Designing an antibody Fv against an Lrp/AsnC family regulator

Target, an Lrp/AsnC family transcriptional regulator from a Candidatus Woesearchaeota archaeon: MNQKKDKKLDKKDLTLLRMLDANARLHISTIAQQLGLTENAVRYRIERLKIRGYFRGYSLRLSATHFGKNIQVVFSVNVRPDSLASSLKKLAHYHEFTKVYRCSGEYSIVCIGFFNDNEHLEEFLNKKMLVEIPVTDWAEHIVLKRYKNDEFNIKMI

Starting Fv: VH: QVQLQQSGAEVKKPGESLKISCEASGYNFPLYHTGWVRQMPGKGLEWMGIILNGNGVTRYSPPFQGQVTITADRSITTAYLEWSSLKASDTAMYYCARSDIRSGSGFFDPWGQGTLVTVSS VL: DIQMTQSPDSLAVSLGERATINCESSQTLLRSFFNKDGLAWYQQKPGQPPKLLISWASDRASGVPDRFSGSGSGTSFTLTISSLQAEDVAVYYCQQGRKYPLTFGQGTRLEIK

Folding the sequences together gives this model.
Amino acid sequence: MNQKKDKKLDKKDLTLLRMLDANARLHISTIAQQLGLTENAVRYRIERLKIRGYFRGYSLRLSATHFGKNIQVVFSVNVRPDSLASSLKKLAHYHEFTKVYRCSGEYSIVCIGFFNDNEHLEEFLNKKMLVEIPVTDWAEHIVLKRYKNDEFNIKMI
Amino acid sequence: QVQLQQSGAEVKKPGESLKISCEASGYNFPLYHTGWVRQMPGKGLEWMGIILNGNGVTRYSPPFQGQVTITADRSITTAYLEWSSLKASDTAMYYCARSDIRSGSGFFDPWGQGTLVTVSS
Amino acid sequence: DIQMTQSPDSLAVSLGERATINCESSQTLLRSFFNKDGLAWYQQKPGQPPKLLISWASDRASGVPDRFSGSGSGTSFTLTISSLQAEDVAVYYCQQGRKYPLTFGQGTRLEIK
Repeated sequence: MNQKKDKKLDKKDLTLLRMLDANARLHISTIAQQLGLTENAVRYRIERLKIRGYFRGYSLRLSATHFGKNIQVVFSVNVRPDSLASSLKKLAHYHEFTKVYRCSGEYSIVCIGFFNDNEHLEEFLNKKMLVEIPVTDWAEHIVLKRYKNDEFNIKMI
Repeated sequence: QVQLQQSGAEVKKPGESLKISCEASGYNFPLYHTGWVRQMPGKGLEWMGIILNGNGVTRYSPPFQGQVTITADRSITTAYLEWSSLKASDTAMYYCARSDIRSGSGFFDPWGQGTLVTVSS
Repeated sequence: DIQMTQSPDSLAVSLGERATINCESSQTLLRSFFNKDGLAWYQQKPGQPPKLLISWASDRASGVPDRFSGSGSGTSFTLTISSLQAEDVAVYYCQQGRKYPLTFGQGTRLEIK
């Protein structure tokens, strides 16, 4: 829900976000010219959007395969029922995982991770996850090809 | 090849303890379940319980909960089934079997050759 | 708990003829995550351990002759032997893998007529 200000994004805020989504390195002057605003007004809008939590900043998009992370796996995991919360916290600290979710359905936990190869994956399971987490079962889906790999973005409105 | 080798037949008296073994070879033991199945003389198959070999977490069928203990020693790729106090009604063939956890299946392949346990007064 | 009921308890079939064994579960065996039914069929010949024949209701295990086939979905499943061979004399079990506790059917004894 909205924070305590109760104001929603206006048309210029949305255009600003679209411009930054396309190129986060745009100069403030270019954005200001496009929006018909002063540079200070653009800086104010960006800071307001950050404070309200609409976007969290900037980061590099890295190529996993270029860094030798050749296997992406989607795990569905169950643990002993009395250990669900503690297991989620531990799983969230593994650097191998980029996503850890508590889910409804047949499996209570879904994780997405990157590994160098099958040997790295099996070593992670054998020496890390199975040692520290009371897993009862899991299912794994090795990603063969990524057709879409977006985070939440402005195109989703 | 993928194999499960069980310990030999046992003849015991009521009240005695017993631990039978299931030695696995040919696969990455910690990443699989090992299940135990009882077959009483002339009867069908009964699932007793299962262990995830890598972390020792177990599930038991209700009739066997508290009646037997399933363990695994990953250093020697061996699973165990143990009774603290045998009863005559424990006379049966006991099978171990591998379950492929990586596919999420609860199906058993392969099976051990079986261990006949005879408990007579 | 999911109860598994086989029918018939026994049957006799002539060599080369078709044998049909049915298995009913008290609850659906559909595993929605996999979009497949959590059902297996096992063969147990006299004096031997069980052997996996069919997994996921219809998937033949490695080395299983193609005369063996599994079908059905939900709560009703069938094992079919299209042309019975002498070596097929055995007890056949279905088993659900959907929920703990895992459970087997009571078994069906198949004999040569």

The site has a helical part, including target E122, L125, N126 and L130, and a strand running from T136 to H141. Loop residues I133 to V135 lead into that strand, and another loop contributes E106 and Y107. The antibody's VH covers the helical part and much of the strand, while VL reaches the region around Y107 and H141.

Antibody residues carry the label VH or VL and are numbered sequentially along each chain. All structures and outcomes here are computed predictions, and none has been tested experimentally. Each variant is compared with the current lead, which at first is the starting Fv.

Does VL Y100N, in CDR-L3, favor or disfavor binding to the target?

Result: It is predicted to do neither. The tyrosine only grazes target D137, and the smaller asparagine makes no consistent contact, although VH R59 comes to rest against target T136. There seems to be little to lose at VL 100 in this pose. The current lead stays as it is.

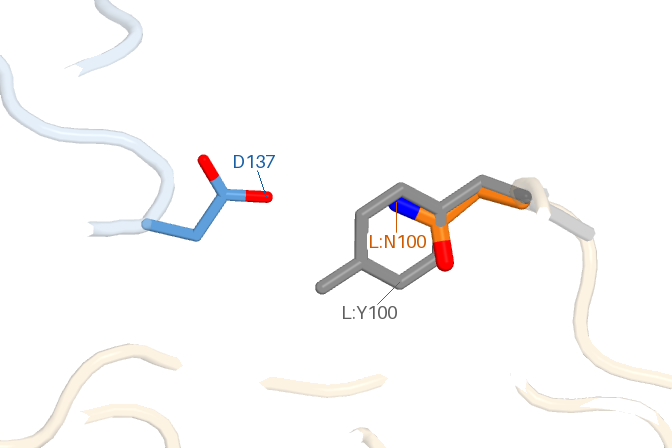
VL Y100N is shown near target D137, with the old side chain gray, the new one orange and target residues blue. The close-ups each come from a single predicted structure, whose polar contacts are dashed; only those that persist from model to model count as bonds in the text.

Would VH H33I, in CDR-H1, be expected to raise or lower binding?

Result: Lower it sharply, most likely. The histidine donates a hydrogen bond to the backbone of target T136 and lies against D137. With isoleucine, the complex cannot be modelled with confidence. A hydrocarbon side chain cannot make that bond and is probably a poor neighbor for a carboxylate, so the mutation is dropped.

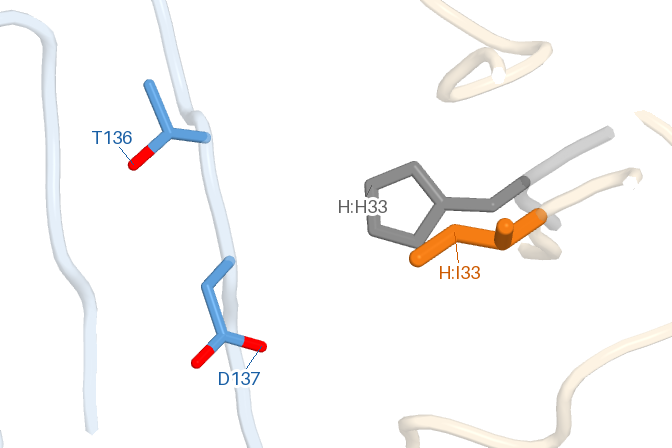
VH H33I is shown with target T136 and D137.

True or false: VH G54M, in CDR-H2, would favor binding.

Result: False; it is predicted to disfavor binding strongly. The glycine just brushes target L130, and the methionine variant has no reliable placement on the target. A nearby leucine may look like an invitation to add hydrophobic bulk, but there may be no room, or the loop may need glycine's backbone freedom. Glycine stays.

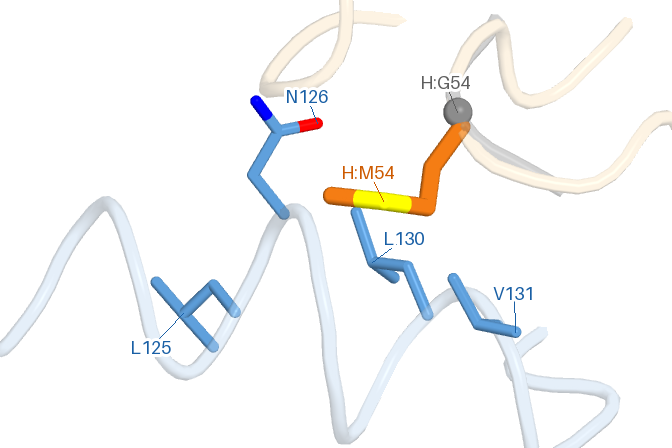
VH G54M, laid onto the earlier design's pose, is shown with target L125, N126, L130 and V131.

Does VH G54W favor or disfavor binding?

Result: It strongly disfavors predicted binding and is set aside. The light touch of glycine on target L130 again gives way to an uncertain pose. A flexible chain and a rigid ring both fare badly, which suggests that the difficulty lies in adding a large side chain here at all.

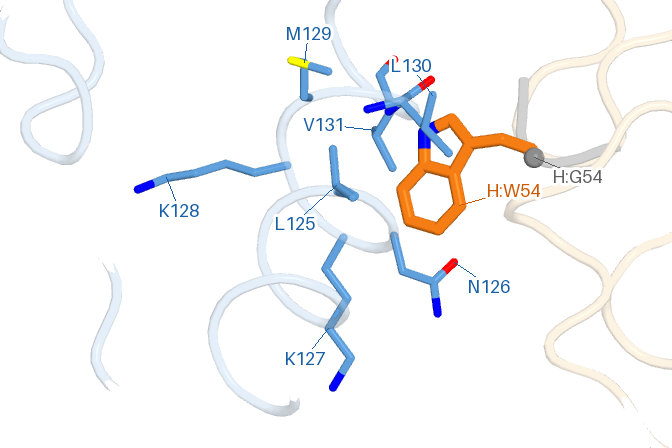
VH G54W, laid onto the earlier design's pose, is shown with target residues L125 through V131.

Would VH I101G, in CDR-H3, be expected to raise or lower binding?

Result: Lower it, most likely. The isoleucine sits against target D137 and W138, and with glycine no dependable pose emerges. Removing the side chain presumably uncovers part of the tryptophan and may also loosen the loop. The current lead keeps isoleucine.

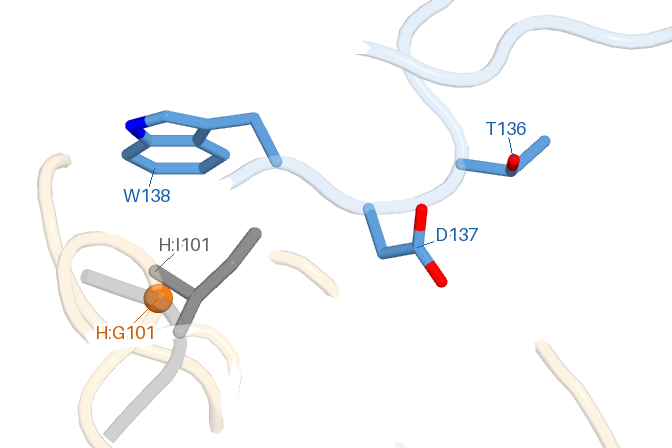
VH I101G is shown with target T136, D137 and W138.

True or false: VH L52R, in CDR-H2, would favor binding.

Result: False; predicted binding falls steeply. The leucine nestles against target V135 and W138, a nonpolar patch that suits it, whereas the arginine variant cannot be placed with any certainty. The longer side chain probably fits this space poorly, and burying its charge would add to the cost. It is not kept.

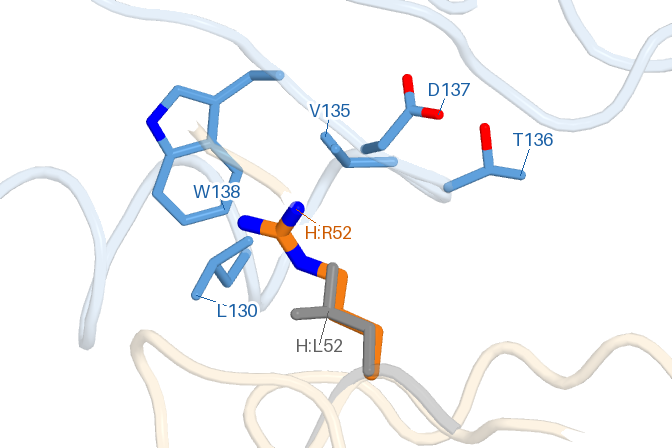
VH L52R, laid onto the earlier design's pose, is shown with target L130 and V135 through W138.

Does VL F34L, in CDR-L1, favor or disfavor binding?

Result: It disfavors binding in the model. The phenylalanine rests on target A139, while leucine only skims A139 and H141. Both are hydrophobic, so the likely difference is the reach and flat face of the ring, which can cover an alanine's small side chain. Phenylalanine is retained.

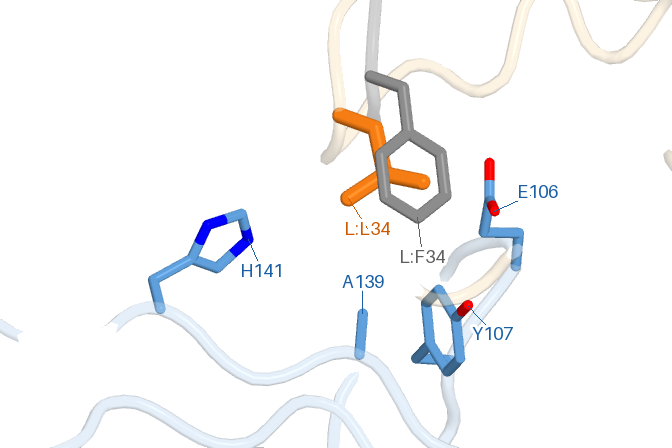
VL F34L is shown with target E106, Y107, A139 and H141.

Would VH L52M be expected to raise or lower binding?

Result: Lower it by a wide margin, most likely. Leucine's contacts with target V135 and W138 have no trustworthy counterpart in the methionine model. This swap keeps the side chain nonpolar and similar in volume, so leucine's compact, branched shape appears to matter. The current lead is unchanged.

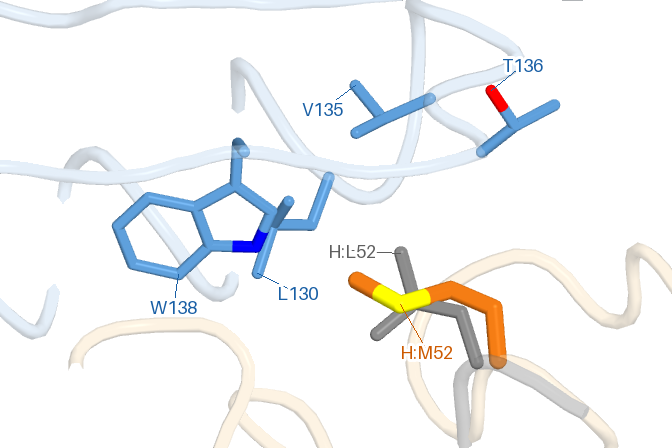
VH L52M is shown with target L130, V135, T136 and W138.

True or false: VH L52Y would favor binding.

Result: False; a large loss of binding is predicted. Tyrosine might in principle stack with target W138, but the variant settles into no clear pose. Its ring and hydroxyl may need more room than leucine occupies beside V135 and W138. The mutation is discarded.

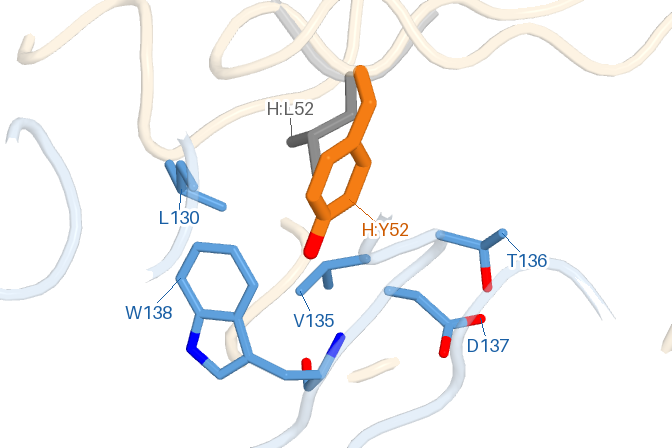
VH L52Y, laid onto the earlier design's pose, is shown with target L130 and V135 through W138.

Does VH L31R, in CDR-H1, favor or disfavor binding?

Result: It is predicted to disfavor binding. The leucine touches target E122, L125 and W138, bridging helix and strand. Arginine could conceivably pair with E122, but its pose is too uncertain to show such a bond. The nonpolar contacts with L125 and W138 probably matter more than the nearby charge, and leucine remains.

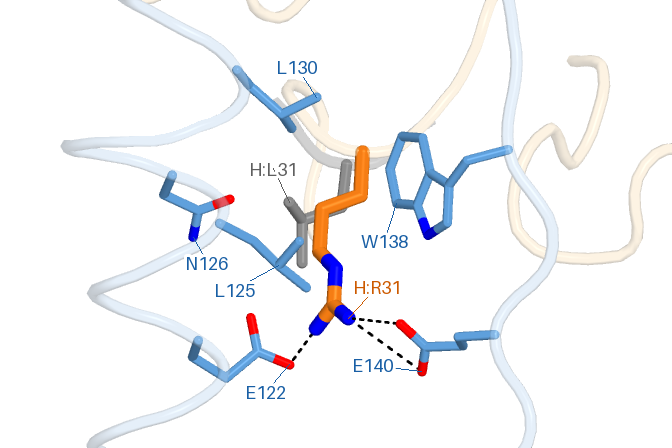
VH L31R is shown with target E122, L125, N126, L130, W138 and E140.

Would VH N55M, in CDR-H2, be expected to raise or lower binding?

Result: Lower it greatly, most likely. The asparagine forms a hydrogen bond with the backbone of target V135, and the methionine variant lacks a well-defined pose. Although valine is hydrophobic, its backbone is polar, and methionine presumably cannot replace the amide as its partner. Asparagine is kept.

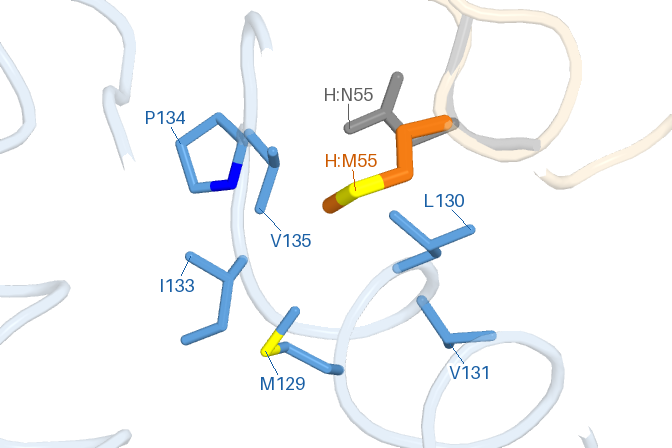
VH N55M, laid onto the earlier design's pose, is shown with target M129 through V131 and I133 through V135.

True or false: VH L52F would favor binding.

Result: False; modelled binding is much weaker, so leucine stays. The fit against target V135 and W138 is once more replaced by an unreliable pose. Phenylalanine has no hydroxyl, so that group alone cannot explain the tyrosine result. Together, the arginine, methionine and aromatic variants point to a space closely matched to leucine.

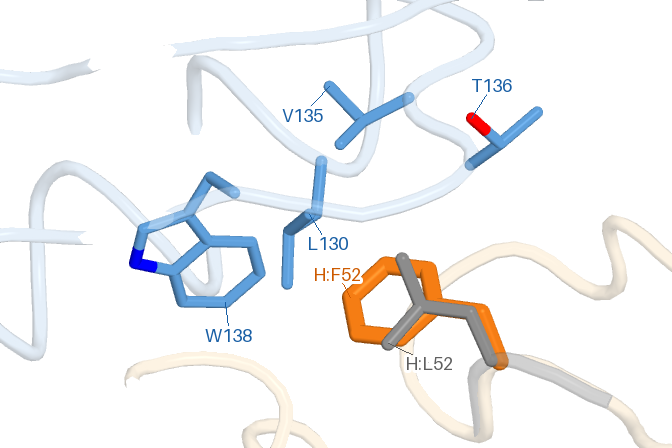
VH L52F is shown with target L130, V135, T136 and W138.

Does VH H33K, in CDR-H1, favor or disfavor binding?

Result: It favors predicted binding, and this variant becomes the current lead. Lysine preserves histidine's hydrogen bond to the backbone of target T136 and turns the simple contact with D137 into a salt bridge. VH L52 also gains contact with target L130. Set beside isoleucine, this suggests that the position needs a hydrogen bond donor and benefits from a positive charge.

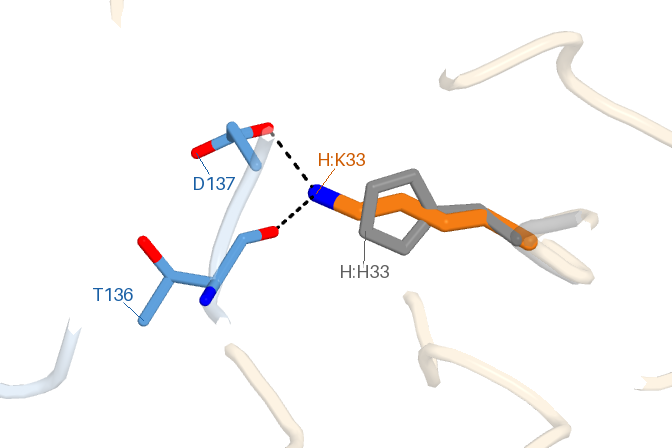
VH H33K is shown with target T136 and D137.

Would VH P30G, in CDR-H1, be expected to raise or lower binding?

Result: Lower it substantially, most likely. The proline leans on target N126, whereas glycine makes only glancing contact with N126 and L130. VH L52 also loses its hold on target L130. Proline restricts the backbone and glycine frees it, so the loop may lose its shape as well as a contact. The current lead keeps P30, along with K33.

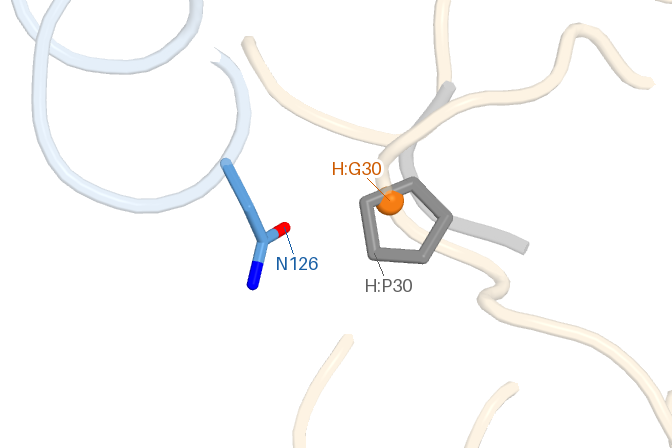
VH P30G is shown with target N126.

True or false: VH G106K, in CDR-H3, would favor binding.

Result: True, according to the prediction. The glycine has no lasting contact with the target, but lysine reaches target E106 and forms a salt bridge. VH R102 also lies more closely against target E122. In exchange, VH V57 loses contact with target P134, and VH R74 loses its hydrogen bond to the target N126 backbone. The new charge pair plausibly outweighs these losses, and the mutation is carried forward.

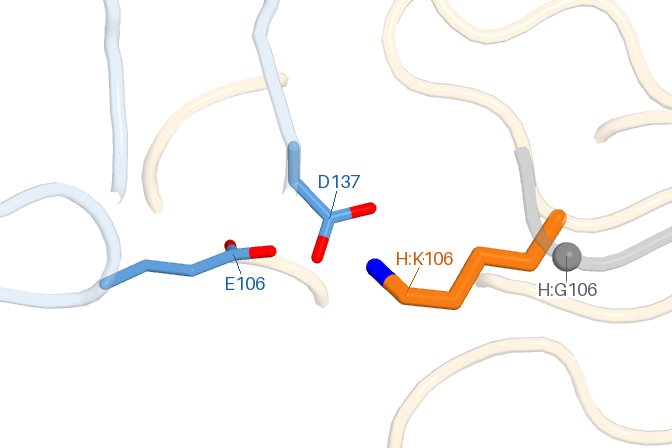
VH G106K is shown with target E106 and D137.

The best design overall combines VH H33K and VH G106K. It is predicted to bind far better than the starting Fv, with moderate confidence in the modelled interface.

Final Fv: VH: QVQLQQSGAEVKKPGESLKISCEASGYNFPLYKTGWVRQMPGKGLEWMGIILNGNGVTRYSPPFQGQVTITADRSITTAYLEWSSLKASDTAMYYCARSDIRSGSKFFDPWGQGTLVTVSS VL: DIQMTQSPDSLAVSLGERATINCESSQTLLRSFFNKDGLAWYQQKPGQPPKLLISWASDRASGVPDRFSGSGSGTSFTLTISSLQAEDVAVYYCQQGRKYPLTFGQGTRLEIK

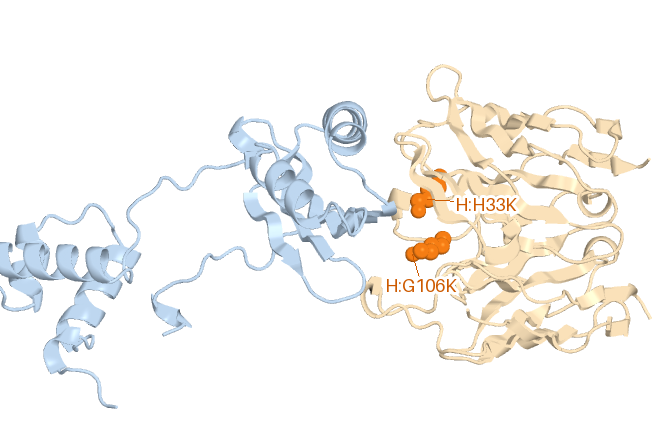
The whole final complex is shown with the target pale blue, the antibody pale orange and the side chains that differ from the start as orange spheres.

The predictions favor a binder that meets this target's acidic residues with positive side chains: VH K33 at target D137 and VH K106 at target E106. In the final model, VH R102 also pairs with target E122 and E140, and VL R31 with target E106, though neither arginine was varied. The exposed target backbone calls for polar partners, with VH K33 at T136 and VH N55 at V135.

Among these polar contacts, the predictions favor closely fitted nonpolar side chains. VH L52 meets target L130, V135 and W138, VH L31 meets target L125, and VH I101 covers target W138. VH P30 suits target N126, and the ring of VL F34 suits target A139. The models argue against bulk at VH 54, replacing leucine at VH 52, arginine at VH 31, nonpolar residues at VH 33 or 55, and glycine at VH 30 or 101. Added charge is favored where it reaches an acid without displacing a hydrophobic contact at its own position.